Nanobody variants against a copper(I)-binding protein

The nanobody covered a surface of the copper(I)-binding protein made mostly of beta strands, rich in methionine and bordered by loops and charged side chains. Every structure and every judgment about binding here was computed rather than measured.

Target sequence: MNRVLRTALAAAILIVTPAFAHNGVVHLGPLNISVPFTRATLPNAPVGGGFFTVENTGTEADRLVSASSSVAKDIQIHSMAMEGDVMKMRELPDGLEIPAGETVVLSPGGFHLMFMGLNQAFVEGETVTVTLTFEKAGTVDVVLPVMTSAADAPAASEHAH

Starting nanobody: EVQLVESGGGVVQPGGSLRLSCAASGFTVSNYLMYWYRQAAGIERELIASIDPFDYKKYVDSVKGRFTISRDNSENTMYLQMNSLRAEDTGLYYCAKAKRPYTPDMVSASDYLYWGQGTLVTVSS

In silico complex, binder last:
Amino acid sequence: MNRVLRTALAAAILIVTPAFAHNGVVHLGPLNISVPFTRATLPNAPVGGGFFTVENTGTEADRLVSASSSVAKDIQIHSMAMEGDVMKMRELPDGLEIPAGETVVLSPGGFHLMFMGLNQAFVEGETVTVTLTFEKAGTVDVVLPVMTSAADAPAASEHAH
Amino acid sequence: EVQLVESGGGVVQPGGSLRLSCAASGFTVSNYLMYWYRQAAGIERELIASIDPFDYKKYVDSVKGRFTISRDNSENTMYLQMNSLRAEDTGLYYCAKAKRPYTPDMVSASDYLYWGQGTLVTVSS
């Protein structure tokens, strides 16, 4: 009678794969998050911005539903809109849809994150970390480099492309 | 207390230039949505340009390419550089400030903005 020793090495290592930045691109499932930045604020600024691009390479739509950061009391997802004779920033309370196979840009003058109740100024050359939550792809940390202040660039008024 | 004081208006020939200033007190200009409006006689004020805290600038089509909105944080002042002026640019020019960094739902312009007193621009030959 031969006893065969069965070695069942079933180590279910639950590896939580962190999102990795590749050439400035953060990967979260089918989502590729790129061109992250914010702009320097003045001291005691009440708000700051968050900007990035989201490509959805998947077959299903996703939705950016929330964001958070230790540098702000709250973060809202906003759009710019003309309402009557006033240009307004408006919260998107249902979040921002990222359609399947499409790219959505968050940029100054468009969709953006609004950091509210800042506990520190955003200083050029530093970084701000924001945690993004997508309905399907889940949660990821994105590092926003702090770029030059818009107020320090009168010549940057040529941004009025 | 929020105050906005416009200056730099005057009489100018067609094709001329003016620079308007909006000196602000009681708040920091670069932290808010800021606006230039104009009002010709007998019509409602119209938005002509805006600048947001991220330095994004928006212009109505009639002034695009001729007018430039800007600000100087060291002087706490917003500017409107107006070039290639036309007779139809004649009117009172107002600066305005959003009352809050973001808009609550269901407000009118009068409930959303602080207004300056205006500076007169006259473009005539």

Residues are numbered sequentially along each chain, not by an antibody scheme. Each candidate was made from the best design so far, called the reference, and compared with it. All changes were in the nanobody, whose binding loops are CDR1, CDR2 and CDR3.

1. F54->L changed a CDR2 residue that touched target G48, G49, F51, M89, H112 and M114. The candidate ranked level with the reference and was not kept. Leucine gave up target F51 and M89 but reached V47, perhaps an even trade.

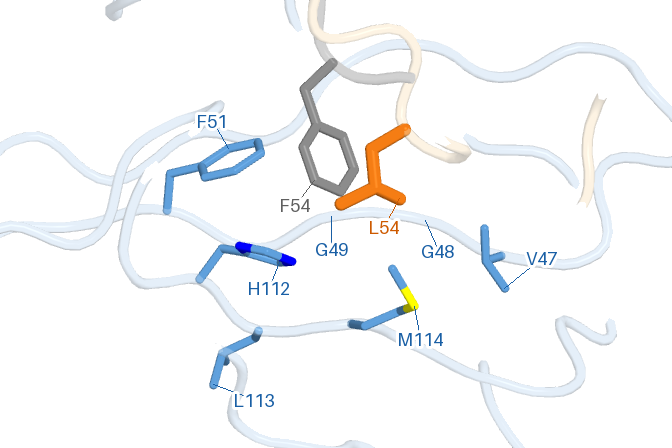
F54->L near target V47, G48, G49 and F51, with the old side chain gray, the new one orange and target residues blue. Throughout, dashed lines are the polar contacts of just the one model drawn; a bond that most other predictions lack is treated as absent in the text.

2. Y112->R replaced a CDR3 tyrosine lying against target V86 and K88. It scored below the reference and was dropped. The complex could not be modelled reliably, but a positive charge plausibly suited the neighboring valine and lysine less than a ring did.

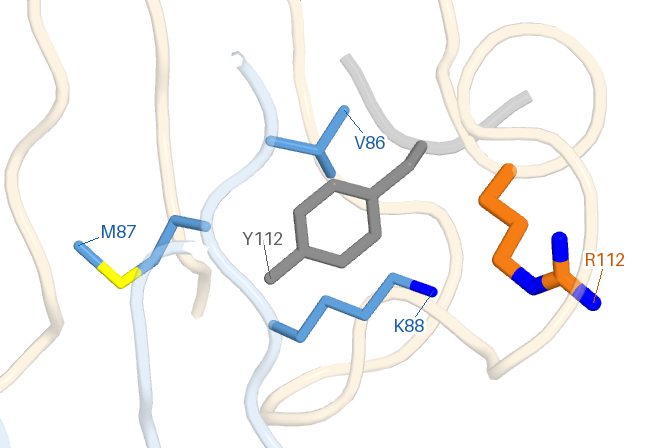
Y112->R beside target V86, M87 and K88.

3. Y56->R exchanged the CDR2 ring resting on target P108 and G109. By the model, this candidate was less likely to bind. Its placement was uncertain, though a flat ring probably covered this loop better than a flexible, charged chain.

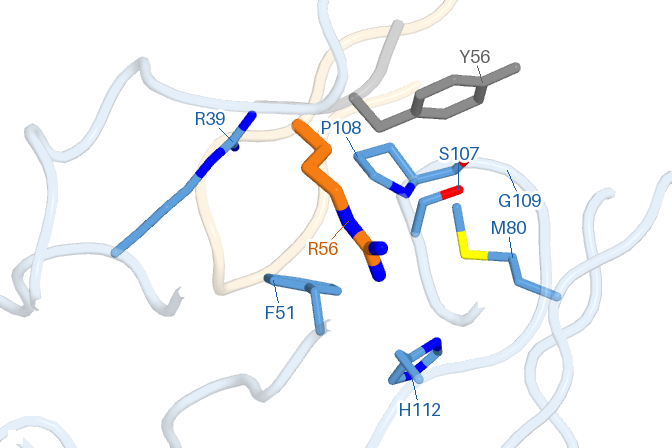
Y56->R with target R39, M80, P108 and G109.

4. S30->K altered a CDR1 serine that grazed target L42, and P101->A a CDR3 proline against target V47. The pair ranked worse. No dependable structure emerged, and either the added charge or the loss of proline's rigidity could have been responsible.

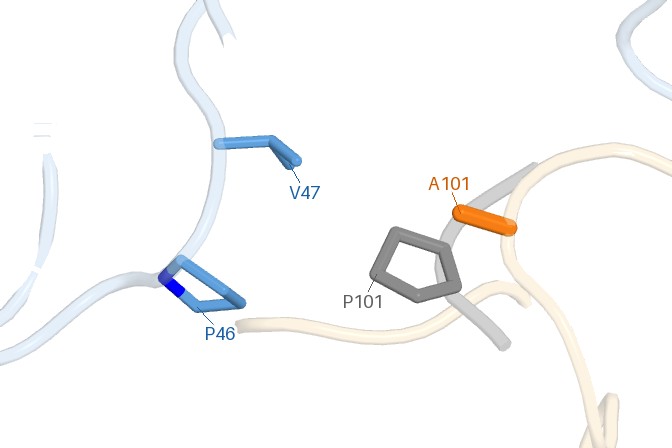
P101->A, overlaid on the reference's pose, near target P46 and V47.

5. Y35->F removed the hydroxyl from a CDR1 tyrosine that contacted target V86 and M87 and hydrogen-bonded to the M87 backbone. The candidate scored below the reference. Its contacts could not be trusted, but phenylalanine's side chain cannot make that bond, which suggested the hydroxyl mattered.

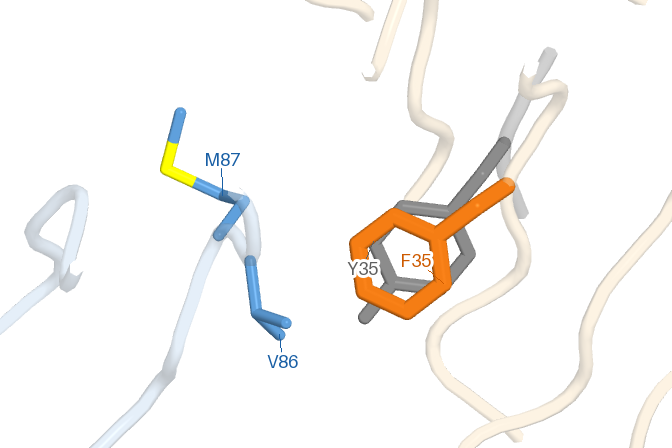
Y35->F beside target V86 and M87.

6. S30->W enlarged the serine near target L42, while F54->K replaced the ring over target G48, G49 and their neighbors. The result ranked worse. The model found no convincing arrangement; tryptophan's bulk or lysine's charge in a largely nonpolar patch may have interfered.

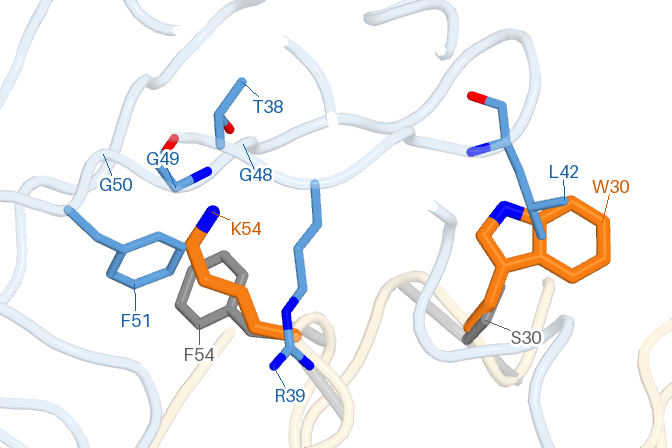
S30->W and F54->K, overlaid on the reference's pose, with target R39, L42, G48, G49 and F51.

7. P104->V and M106->P changed two CDR3 residues that only brushed target R90. This candidate ranked better and became the reference. Binder V104 met target E91, and binder Y102 gained contact and a hydrogen bond with target Q76. Binder D105 lost its salt bridge to target R90, and binder N73 left target L42. Relocating the proline may have reshaped the loop favorably, though neither change was tested alone.

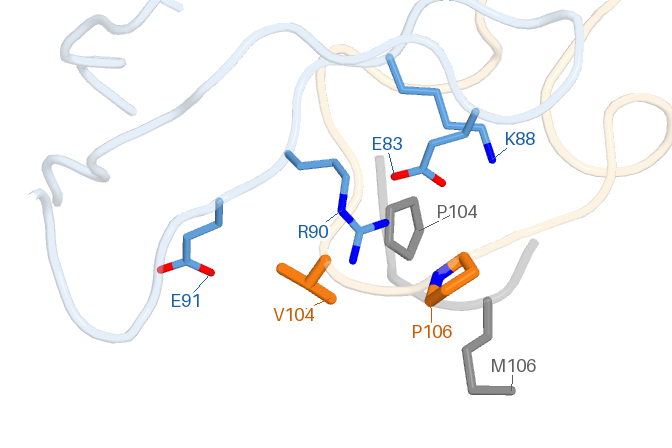
P104->V and M106->P with target E83, K88, R90 and E91.

8. Y102->M replaced the CDR3 tyrosine that hydrogen-bonded to target Q76 and lay against H78 and M89. It scored far below the reference. No reliable contacts were available, but methionine offers neither a ring nor a hydroxyl, and both may have mattered.

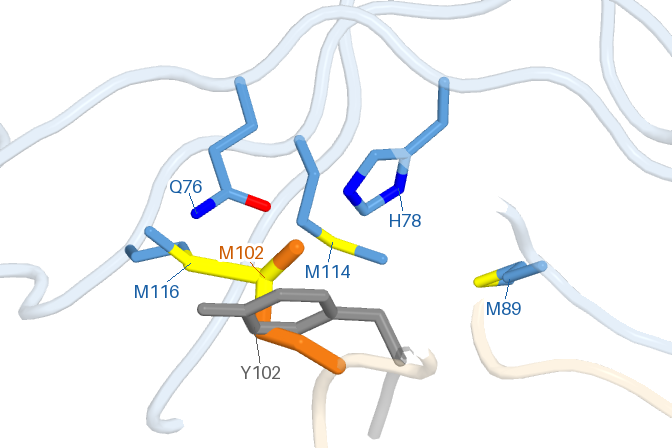
Y102->M among target Q76, H78 and M89.

9. K58->F swapped a CDR2 lysine that touched target M87. The model judged this candidate more likely to bind, so the change was carried forward. Phenylalanine contacted both target M82 and M87, probably benefiting from the way methionine's flexible, sulfur-containing chain settles against aromatic rings.

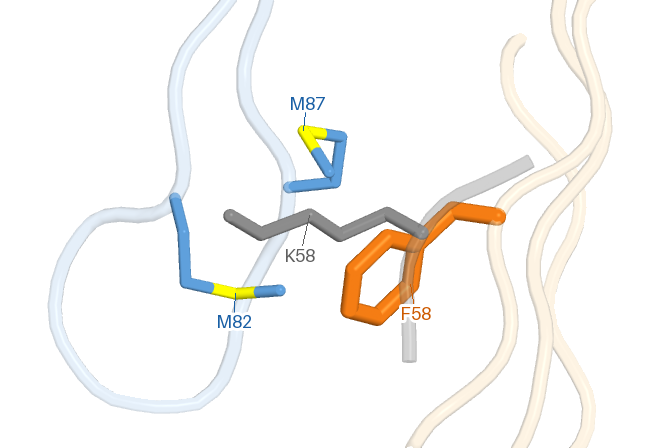
K58->F beside target M82 and M87.

10. F54->L, at the patch around target G48 and G49, was paired with Y112->F, whose tyrosine lay on target V86 and K88. The ranking was about the same, and the reference stayed. Binder F112 kept those neighbors. Binder L54 gained target V47 but lost F51, M89 and a backbone hydrogen bond to R39, while binder P106 left target R90. Both changes could have been neutral, or their effects could have cancelled.

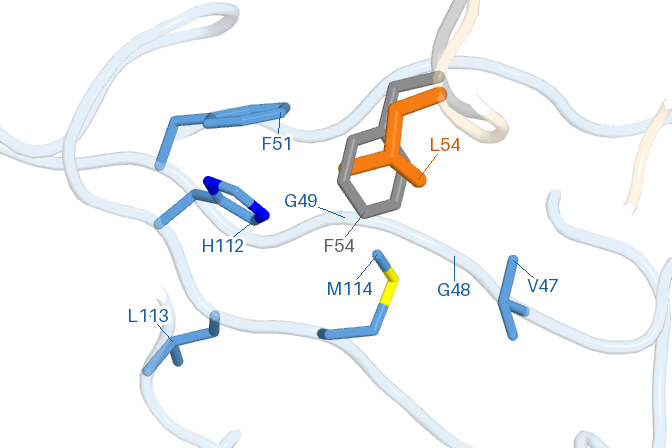
F54->L with target V47, G48, G49, H112 and M114.

11. Y35->I replaced the tyrosine bonded to the target M87 backbone, and T103->M a CDR3 threonine whose backbone paired with those of target M89 and E91. Together they ranked far worse. The geometry was unresolved. Losing the tyrosine plausibly contributed, given candidate 5, but the methionine's share was unknown.

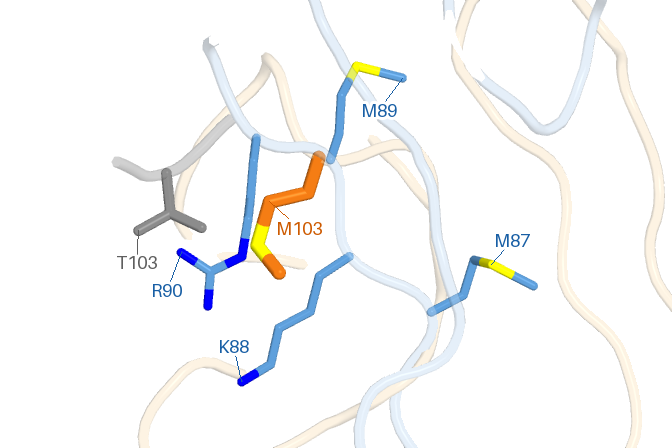
T103->M, overlaid on the reference's pose, along target M87, K88, M89 and R90.

12. P106->E replaced the CDR3 proline resting against target R90. It scored on a par with the reference and was not adopted. Glutamate formed a salt bridge with target R90 but also approached E83, so repulsion may have offset the attraction.

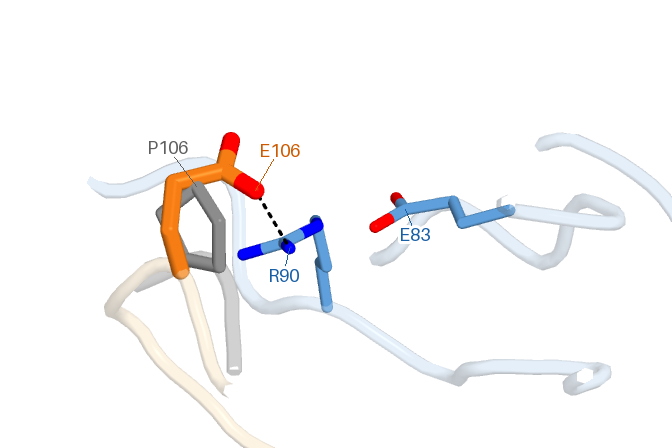
P106->E with target E83 and R90.

13. D52->A trimmed a CDR2 aspartate touching target M80, and L113->S a CDR3 leucine touching target V86. Binding was predicted to be far less likely. The nanobody could not be placed with confidence; either smaller side chain might have left a gap.

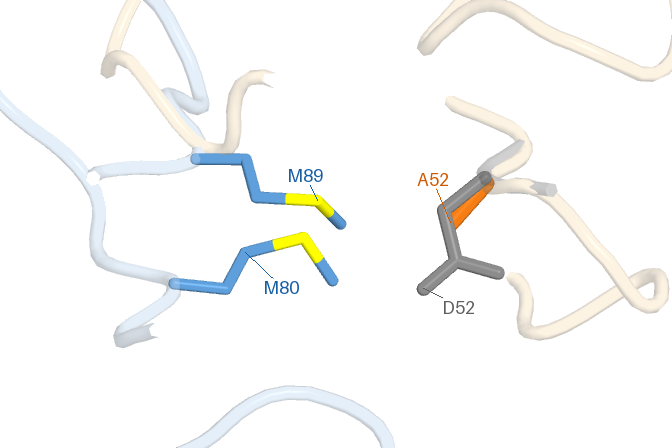
D52->A, overlaid on the reference's pose, near target M80 and M89.

14. F54->L was made alone in the current reference, where phenylalanine still touched target G48, G49, F51, M89, H112 and M114. It ranked far better and became the reference. Leucine contacted target V47, G48, G49, H112 and M114 without the backbone bond to R39. Binder N31 left target P46, and binder Y112 gained a hydrogen bond to the target M89 backbone. Candidate 10 differed only in lacking the Y112 hydroxyl, so leucine may have allowed a fit that used this bond. Since candidate 1 gained nothing, the benefit apparently also depended on changes adopted in between.

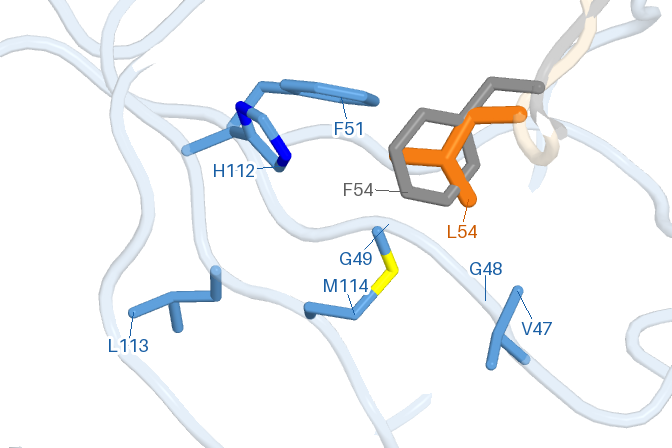
F54->L among target V47, G48, G49, F51, H112 and M114.

15. A109->K lengthened a CDR3 alanine that skimmed target V86 and K88. The candidate roughly tied with the reference, and alanine stayed. Lysine touched target D85 and V86 and formed a salt bridge with D85, perhaps only repaying the cost of shedding water.

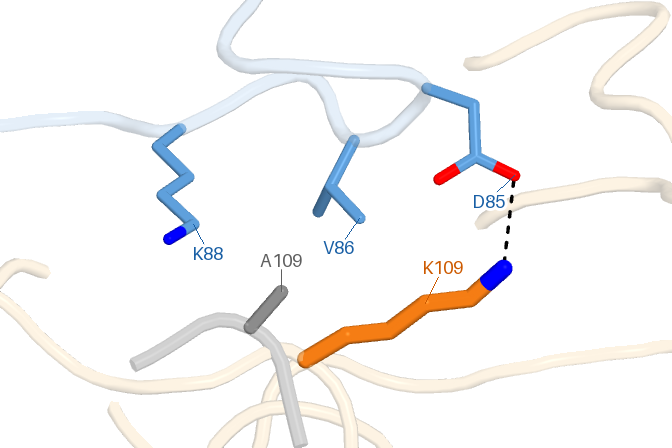
A109->K near target D85, V86 and K88.

16. D55->S changed a CDR2 aspartate just within reach of target R39 and S149, and T103->E the threonine paired with target M89 and E91. The ranking hardly moved, and neither was kept. Binder S55 made a backbone hydrogen bond to target R39, while binder V104 lost contact with target P93. Binder E103 preserved the backbone pairing, which evidently did not require threonine.

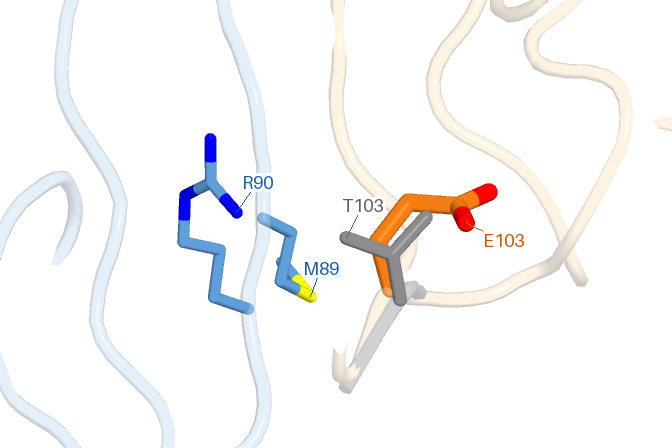
T103->E beside target M89 and R90.

17. Y102->H replaced the tyrosine that hydrogen-bonded to target Q76 and touched Q76, H78, M89 and E91. It scored far below the reference. Histidine contacted only target H78 and M116, probably because its shorter side chain could not span the site.

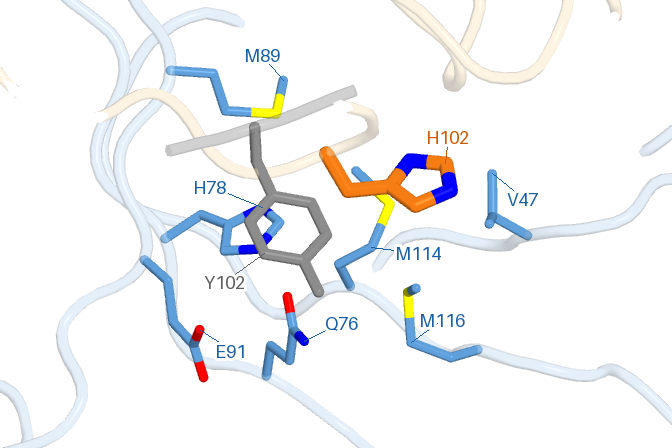
Y102->H with target Q76, H78, M89, E91 and M116.

The best design was candidate 14, which carried F54->L, K58->F, P104->V and M106->P. It ranked far better than the start, and its interface was predicted with confidence.

Final nanobody: EVQLVESGGGVVQPGGSLRLSCAASGFTVSNYLMYWYRQAAGIERELIASIDPLDYKFYVDSVKGRFTISRDNSENTMYLQMNSLRAEDTGLYYCAKAKRPYTVDPVSASDYLYWGQGTLVTVSS

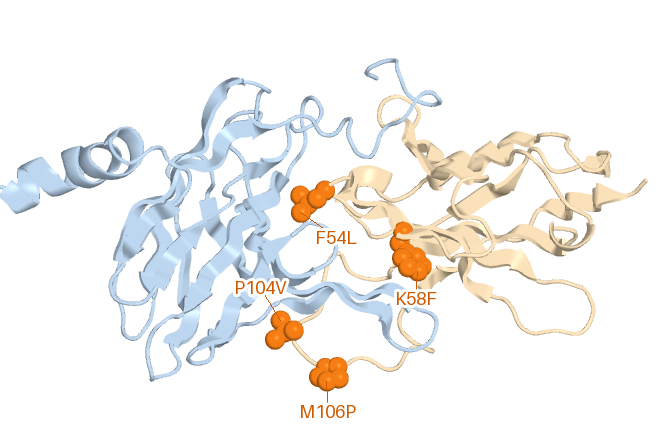
The final complex, with the target pale blue, the nanobody pale orange and side chains that differ from the start as orange spheres.

The predictions favored a binder that hydrogen-bonded along the target stretch from D85 to E91, using binder tyrosines 35, 37 and 112 and the backbone at 103 and 107. They also favored tyrosine at binder 102 to reach target Q76, and at 56 to cover target P108 and G109. Phenylalanine at binder 58 suited target M82 and M87. Binder V104 and P106 helped as a pair, and leucine at 54 was preferred once these and F58 were present with Y112 intact.

The predictions argued against removing the hydroxyl at binder 35, placing methionine or histidine at 102, placing arginine at 56 or 112, and shrinking D52 and L113 together. New salt bridges from binder 106 or 109 brought no clear gain. In the model, this surface rewarded close nonpolar contact and well-placed hydrogen bonds more than added charge.